The binder covers an exposed strand and the helices beside it on a palmitoyl-protein hydrolase from Strongyloidoidea. All structures and outcomes here come from computer prediction, and real binding may differ.

The target, possibly a single domain of the protein: MKAVTSIPPLIIPALTHHTATVIFLHGRGDTAYGWIDSLKNEVRLPHVKYILPTAIRRPYSFYGGELMTAWYDVHNNSGKRMEDDVSVEEGRQYIYQLIEEERKIGIPYNRIVLGGFSMGGCLSLYTTLSAPFKLAGAITMSCYLLQKHLFPKICTHNNETPIWLGTGDHDKIIDISLVKESIDIINKCNNELIFQIYKGLDHSVTRQELDDCKDFLERIIP

The starting 89-residue minibinder: MKKGVEILSEEEFTEGNFDIIRQELQVKRKKSKEWYYYTLEASYDRKTGKLTVIVEIPDGNEILYSKKLKSPEEIQKALDDLLDFISSL

Here is the predicted structure of the unmutated complex.
């Protein structure tokens, strides 16, 4: 497998007995350092370990090969995003690797939550719904469903897995129509979905959204 | 749900294969300790068991919630669970 990350993941350890894990993926052009304070200070649950990897820097095809951190490549087809299937699969396999490492230390699949923002949210959402084991849930922000044509068929183990998705309706990077299209598809295969729309919010995350995300985590990994 | 939830109006009816509940309600949010007005429409599809709920704050945020239920008797618990989540926001 080609390298997917550039540095060892940042870890926010559990403060008490470790019984659940969150794996959180940053957006394109960012790093784990962009998110560690938000998770540590605003989303932290005492029994939860948070794993924040950082994507490799790669030429990003949609922006003409500009070098930036990205979990997968995206091609430009006459202005339309075309996610690179090979690199998306490499990203999903990397997340599986992180999941198996947690399994080795005794954390069951159904106590592992995947999450992320933007590109990291897209990969986390896709990986959660397509995983061949039942996860605890997903906390995804400002993102859409990858590989839509594979759904509902590919969703075999996470039909009952709680999914949370938050997005802004003023997002100029990921238009809310793409998110709503994704929601329609997810509803065909997943039976525990919360979709929150934040009025006036652009392609960003507010403290309110982080608070809402924490409240969701408290419900699904008590 | 009753604690911190006040139902201001409620309408229930059946439309085709769907059982529909519409509510105007107020929820006391735990963090602000203030009451927030919401509209809620729940639609239960008897053929699939799928409950879909749209919650709107006038001029505010929107929540779409969906859940598959074993029977229509579970609708009220699902609504109570959702309203409890909303109260924690």
């Amino acid at each position: 497998m080609k390298a997917v990350t550039s540095i060892p993941p940042l870890i926010i350890p559990a403060l008490t007995h470790h019984t659940a894990t969150v794996i959180f993926l940053h957006g394109r052009g960012d790093t784990a350092y962009g998110w560690i304070d938000s998770l540590k200070n605003e989303v932290r649950l005492p029994h939860v370990k948070y794993i924040l990897p950082t994507a490799i820097r790669r030429p990003y095809s949609f922006y003409g090969g500009e070098l930036m951190t990205a979990w997968y490549d995206v091609h430009n087809n006459s202005g339309k995003r075309m996610e690179d299937d090979v690199s998306v699969e490499e990203g999903r396999q990397y997340i599986y690797q992180l999941i198996e490492e947690e399994r080795k230390i005794g954390i069951p699949y159904n106590r592992i939550v995947l999450g992320g923002f933007s590109m990291g949210g897209c990969l986390s959402l896709y990986t959660t719904l397509s995983a061949p084991f039942k996860l605890a849930g997903a906390i995804t922000m400002s993102c859409y469903l990858l590989q839509k044509h594979l759904f509902p068929k590919i969703c075999t183990h996470n039909n009952e897995t709680p999914i949370w998705l938050g997005t802004g309706d003023h997002d100029k990077i990921i238009d809310i129509s793409l998110v709503k299209e994704s929601i329609d598809i997810i509803n065909k295969c997943n039976n525990e979905l919360i979709f929150q729309i934040y009025k006036g919010l652009d392609h960003s995350v507010t403290r309110q959204e982080l608070d809402d995300c924490k409240d969701f985590l408290e419900r699904i990994i008590p | 749900m009753k604690k911190g939830v006040e139902i201001l109006s409620e309408e229930e009816f059946t439309e085709g294969n769907f059982d529909i509940i519409r509510q105007e309600l107020q929820v006391k949010r735990k963090k602000s300790k203030e009451w927030y007005y919401y509209t809620l429409e729940a639609s239960y599809d008897r053929k699939t068991g799928k409950l879909t709920v749209i919650v709107e704050i006038p001029d505010g945020n929107e929540i779409l919630y969906s859940k598959k239920l074993k029977s229509p008797e579970e609708i009220q618990k699902a609504l109570d669970d959702l309203l409890d989540f909303i109260s924690s926001l």

The binder's fifth strand pairs with the target's strand around Leu193 to Ile197, while a binder helix lies against target Asp215, Phe216 and Arg219. Each design makes two changes to the working design, the best one so far.

Binder Lys31, in a loop, forms a salt bridge with target Asp215. Leu64, in the pairing strand, rests against target Phe195 and shares a backbone hydrogen bond with it. Should we expect K31Y and L64Y to leave binding intact, or change it?

Result: Leave it about intact, by prediction, so the working design stays. Tyr31 loses steady contact. Tyr64 keeps the old contacts, reaches target Ile183 and Leu193, and hydrogen-bonds to Asn187. That gain may offset the lost salt bridge, or neither may matter much.

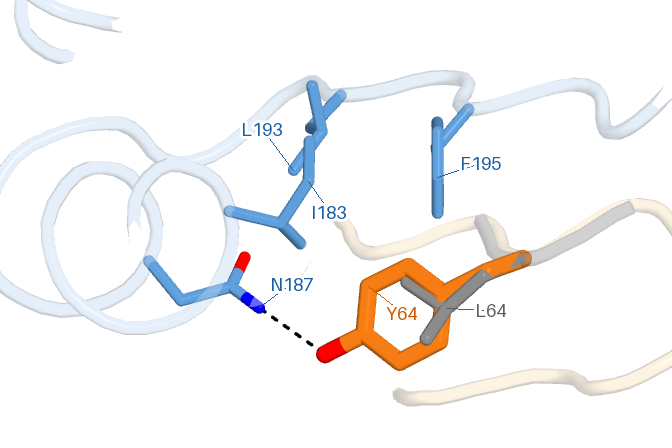
L64Y, with the old side chain gray, the new one orange, and target Ile183, Asn187, Leu193 and Phe195 blue. Throughout, dashed lines are the polar contacts of just the one model drawn; the text counts only contacts that most of the models share.

Binder Leu64 lies on target Phe195, and Lys68, farther along the strand, touches target Asn191 and bonds to its backbone. L64D with K68P: keep or toss?

Result: Toss; predicted binding is far worse, and the binder cannot be placed reliably. Aspartate puts a charge beside an aromatic ring, and proline lacks the backbone NH used in strand pairing. Either could be responsible.

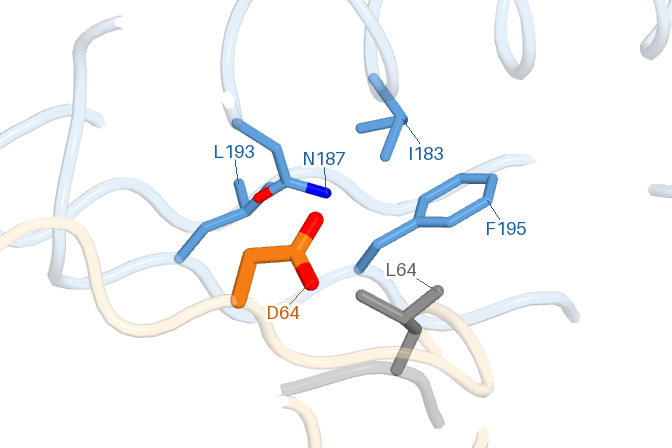
L64D laid onto the earlier design's pose, with target Ile183, Asn187, Leu193 and Phe195.

Binder Lys67 lies against target Glu192 in a salt bridge, and Leu64 meets Phe195. If L64M and K67F were the only differences, would binding remain the same?

Result: No, it is predicted to fall sharply, leaving no dependable binding arrangement. Methionine is a mild substitute for leucine, so suspicion falls on phenylalanine, which cannot pair with the glutamate's charge.

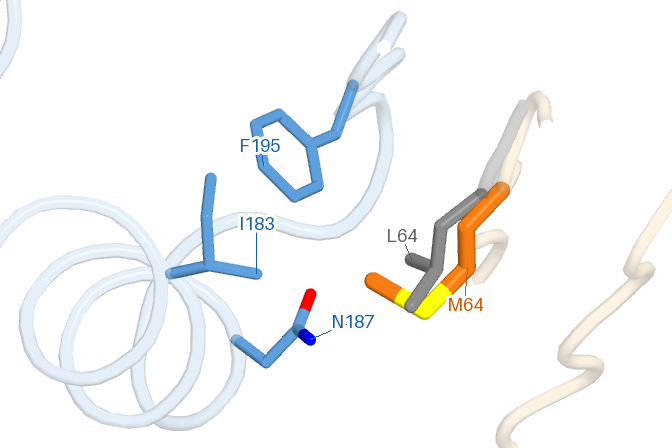
L64M beside target Ile183, Asn187 and Phe195.

The same binder residues, Leu64 on target Phe195 and Lys67 on Glu192, now become isoleucine and glutamate. What is the binding verdict on L64I and K67E?

Result: Unfavorable, with much weaker predicted binding and an uncertain placement. Glu67 would face a like charge, a plausible source of repulsion, though the branched Ile64 may also contribute.

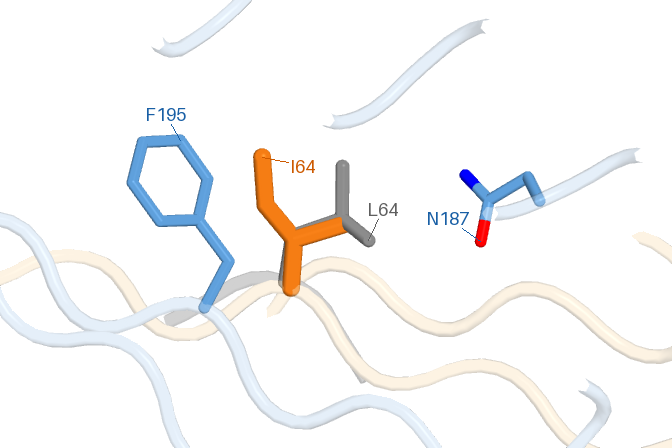
L64I beside target Asn187 and Phe195.

Binder Asn61 touches target Tyr198 and hydrogen-bonds to the backbone of Lys199. Ser66 bonds to target Asn187 and pairs with the backbone of Leu193. What happens to binding with N61P and S66N?

Result: It probably deteriorates, and the model finds no convincing position for the binder. Proline may distort the start of the strand, or asparagine may fit poorly where the smaller serine sat.

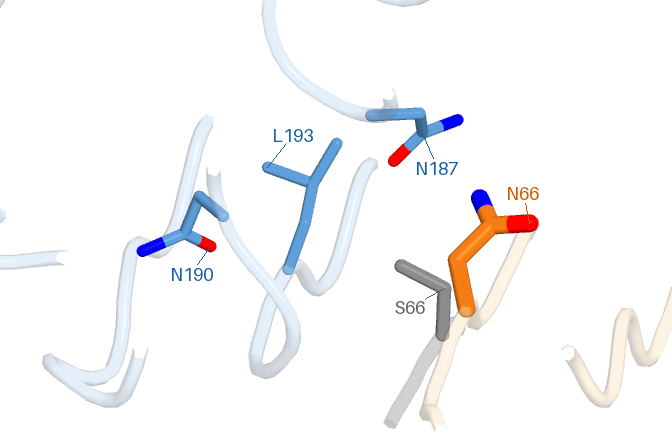
S66N beside target Asn187, Asn190 and Leu193.

In the pairing strand, binder Ile63 leans on target Gln196, and Lys68 meets Asn191. Would I63A and K68E likely compromise the binder's hold?

Result: Yes, severely by prediction, and the modelled complex is unreliable. Alanine gives up packing surface and favors strands less than isoleucine does, while Glu68 adds negative charge near target Glu192. Their effects cannot be separated.

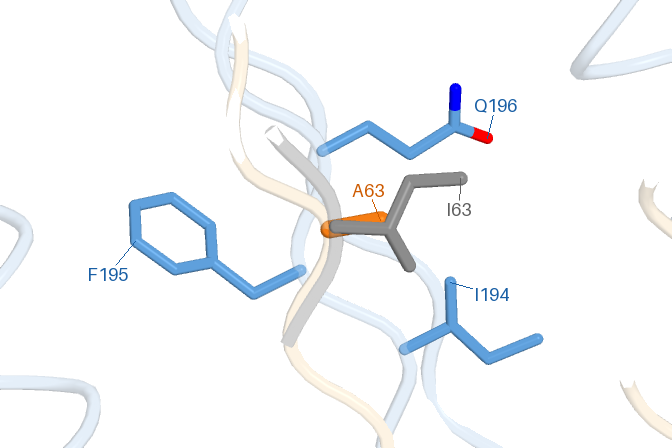
I63A laid onto the earlier design's pose, with target Ile194, Phe195 and Gln196.

Binder Ser88, in the helix, touches and hydrogen-bonds to target Asp215, while Leu64 rests on Phe195. Should we expect L64Q and S88N to leave binding intact, or change it?

Result: Change it, much for the better in the prediction, and this becomes the working design. Gln64 keeps both the packing and the backbone bond with Phe195, while Asn88 only grazes target Asp215 and Arg219. Binder Tyr65 now touches and hydrogen-bonds to target Glu192, and Lys68 meets Asn190. Binder Lys50 loses its hydrogen bonds to Asn190 and Asn191, and Lys68 its backbone bond to Asn191. The strand may be seated differently, but the contacts do not explain so large a gain.

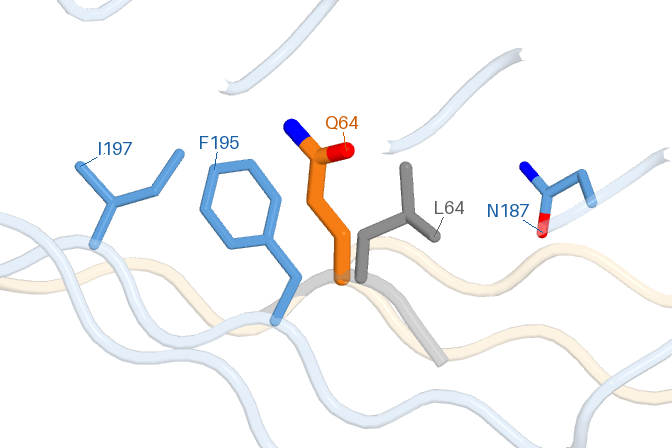
L64Q beside target Asn187, Phe195 and Ile197.

Binder Asn61 contacts target Tyr198 and Lys199, and the terminal Leu89 lies against target Asp212. N61G with L89Q: keep or toss?

Result: Keep; predicted binding improves, and both changes join the working design. Gly61 only brushes target Ile197 and Lys199, Gln89 hydrogen-bonds to Asp212, and binder Asn88 settles against Asp215. An amide probably suits this acidic patch better than leucine, although glycine's flexibility could also help.

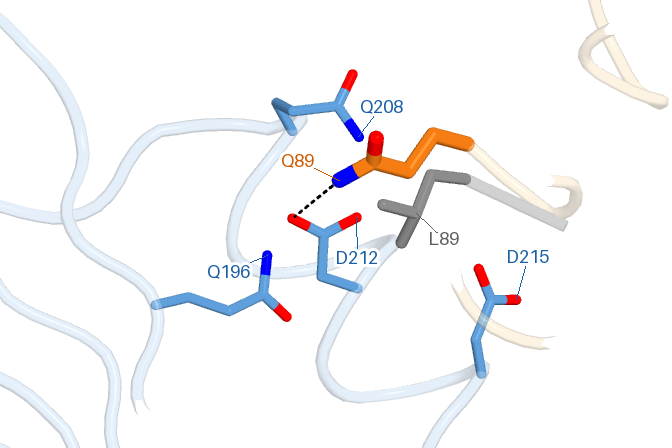
L89Q beside target Gln196, Gln208, Asp212 and Asp215.

Binder Glu62 rests on target Ile197 and pairs with its backbone. Tyr65 contacts target Ile194 and Glu192, hydrogen-bonding to the latter. If E62W and Y65W were the only differences, would binding remain the same?

Result: No, it is expected to drop steeply. Trp62 keeps its Ile197 contacts and adds target Lys180 and Phe195, but Trp65 retains only Ile194. Binder Lys50 and Lys68 recover bonds to target Asn190 and Asn191, and Lys67 bridges to Glu192, as in the starting design. Losing the tyrosine hydroxyl, or adding so much bulk, may undo the better seating.

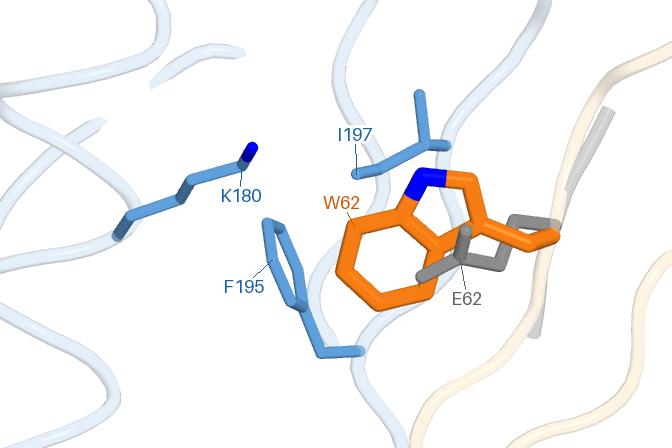
E62W beside target Lys180, Phe195 and Ile197.

Binder Glu62 lies on target Ile197, while Asp84, in the helix, has no lasting contact with the target. What is the binding verdict on E62L and D84E?

Result: Indifferent, with no real predicted change, so neither is kept. Leu62 makes the same contacts as glutamate, and Glu84 makes no steady ones. The charge at position 62 appears dispensable.

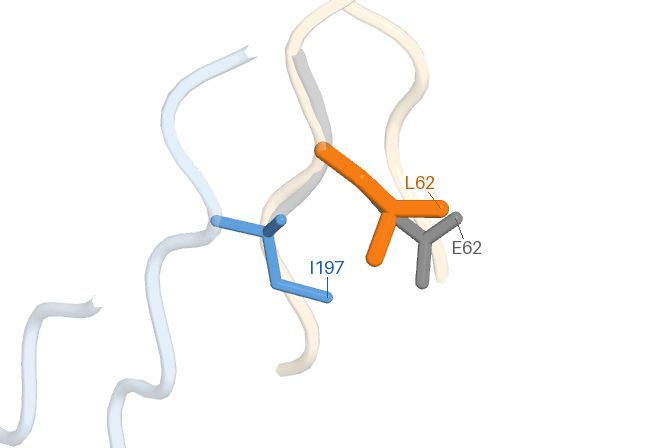
E62L beside target Ile197.

Binder Asp59, in a loop, skims target Lys199, and Ser66 hydrogen-bonds to Asn187 and the Leu193 backbone. What happens to binding with D59E and S66K?

Result: It probably deteriorates a great deal. Glu59 loses even that faint contact. Lys66 keeps the backbone pairing and lies across target Ile183, Asn187 and Leu193, but lacks the Asn187 hydrogen bond. Binder Tyr65 stops resting on target Glu192, while Lys67 and Lys68 recover their starting contacts. A long, charged side chain may crowd a site suited to serine.

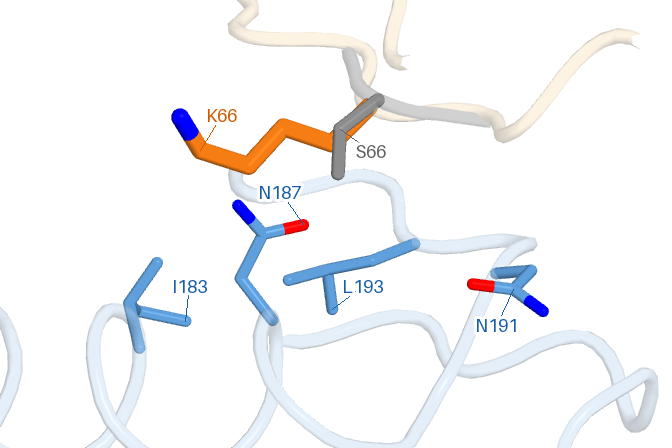
S66K beside target Ile183, Asn187, Asn191 and Leu193.

Binder Gln64 rests on target Phe195, and Lys67 on Glu192. Would Q64E and K67F likely compromise the binder's hold?

Result: Yes, the predicted hold is far weaker, with no trustworthy placement. K67F has now accompanied a large loss with two different partners, which suggests that lysine matters here. A charge beside Phe195 could be costly too.

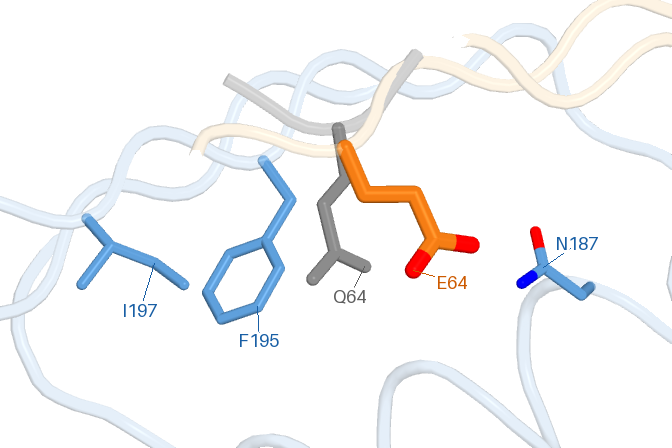
Q64E laid onto the earlier design's pose, with target Asn187, Phe195 and Ile197.

Binder Ile57, in the fourth strand, makes no consistent target contact, and Glu62 pairs with target Ile197. Should we expect I57Q and E62I to leave binding intact, or change it?

Result: Change it, for the better by prediction, and both enter the working design. Gln57 lightly touches target Gln196, and Ile62 keeps the Ile197 contacts. Since leucine at 62 brought no evident gain, hydrophobicity alone is an unlikely explanation. Isoleucine's preference for strands may help, or the benefit may come from Gln57.

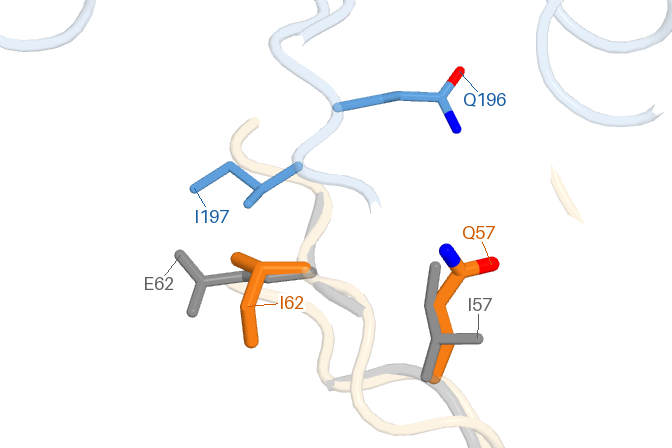
E62I and I57Q beside target Gln196 and Ile197.

Binder Ile62 and Gln64 lie against target Ile197 and Phe195, respectively, and pair with their backbones. I62P with Q64E: keep or toss?

Result: Toss; predicted binding worsens greatly. Both new residues keep those contacts, but binder Tyr65 leaves target Glu192 and Ser66 loses its bond to Asn187. Binder Lys50 and Lys68 return to earlier contacts with Asn190 and Asn191. Proline may strain the strand, and an acid at 64 again features in a large loss, though never alone.

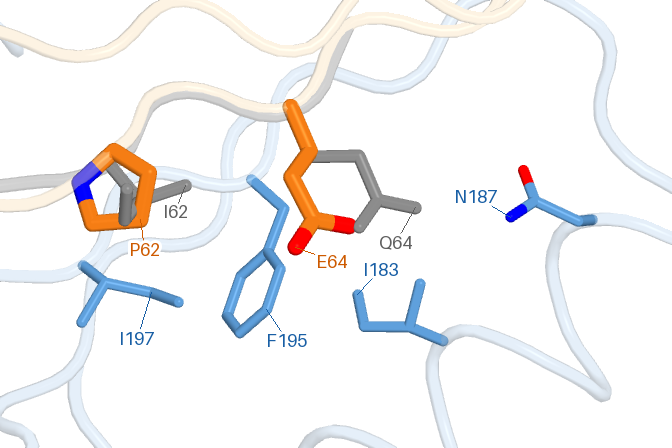
Q64E and I62P beside target Ile183, Asn187, Phe195 and Ile197.

Binder Tyr65 spans target Glu192 and Ile194, and Asn88 sits against Asp215. If Y65V and N88K were the only differences, would binding remain the same?

Result: No, it is predicted to decrease, so the working design stands. Val65 touches only Ile194, and Lys88 hardly reaches Asp215 despite their opposite charges. Binder Phe85 loses target Ile194 and Lys68 loses Asn190, while Lys50 regains hydrogen bonds and Lys67 its salt bridge. As with tryptophan, losing the tyrosine's bond to Glu192 is a likely cost.

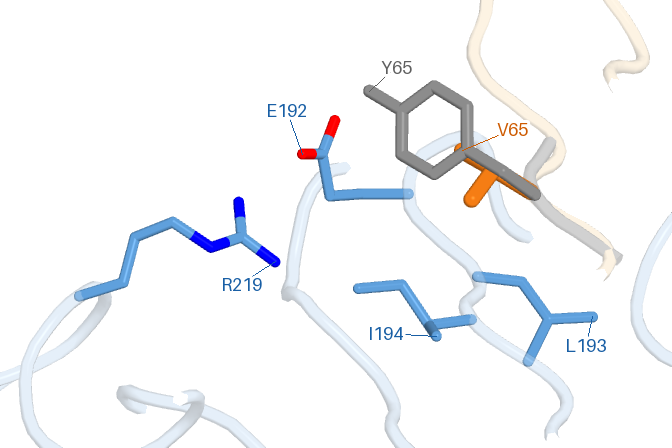
Y65V beside target Glu192, Leu193, Ile194 and Arg219.

The best design overall carries I57Q, N61G, E62I, L64Q, S88N and L89Q, and is predicted to bind far better than the start, with a confidently modelled interface.

Its sequence: MKKGVEILSEEEFTEGNFDIIRQELQVKRKKSKEWYYYTLEASYDRKTGKLTVIVEQPDGGIIQYSKKLKSPEEIQKALDDLLDFISNQ

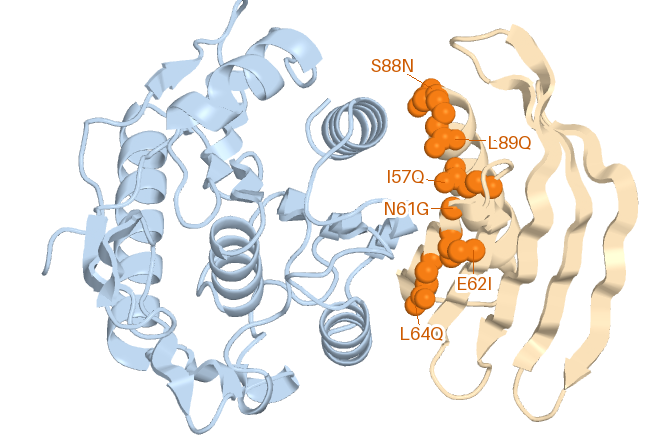
The final complex, with the target pale blue, the binder pale orange and the side chains that differ from the start as orange spheres.

The predictions favor a binder strand whose positions 62, 64 and 66 pair with the backbones of target Ile197, Phe195 and Leu193. The preferred side chains are isoleucine at 62 and 63, against target Ile197 and Gln196, and uncharged glutamine at 64, against Phe195. Tyrosine at 65 reaches both Ile194 and Glu192, and a small serine at 66 bonds to Asn187. Lysines at 67 and 68 meet Glu192 and Asn190, with binder Lys50 bonding to the Asn187 backbone.

From the helix, binder Phe85 covers target Ile194, Asp215 and Phe216, and Asn88 rests on Asp215. Glutamine at 89 accompanies a predicted gain, although its bond to Asp212 is not a steady feature of the final complex.

Because changes always come in pairs, each preference is an inference. The predictions disfavor proline in the pairing strand, acids at 64, 67 or 68, a larger residue at 66, and replacing Ile63, Tyr65 or Lys67. Extra contacts alone are a poor guide, since designs that add them with tryptophan or lysine are predicted to bind far worse.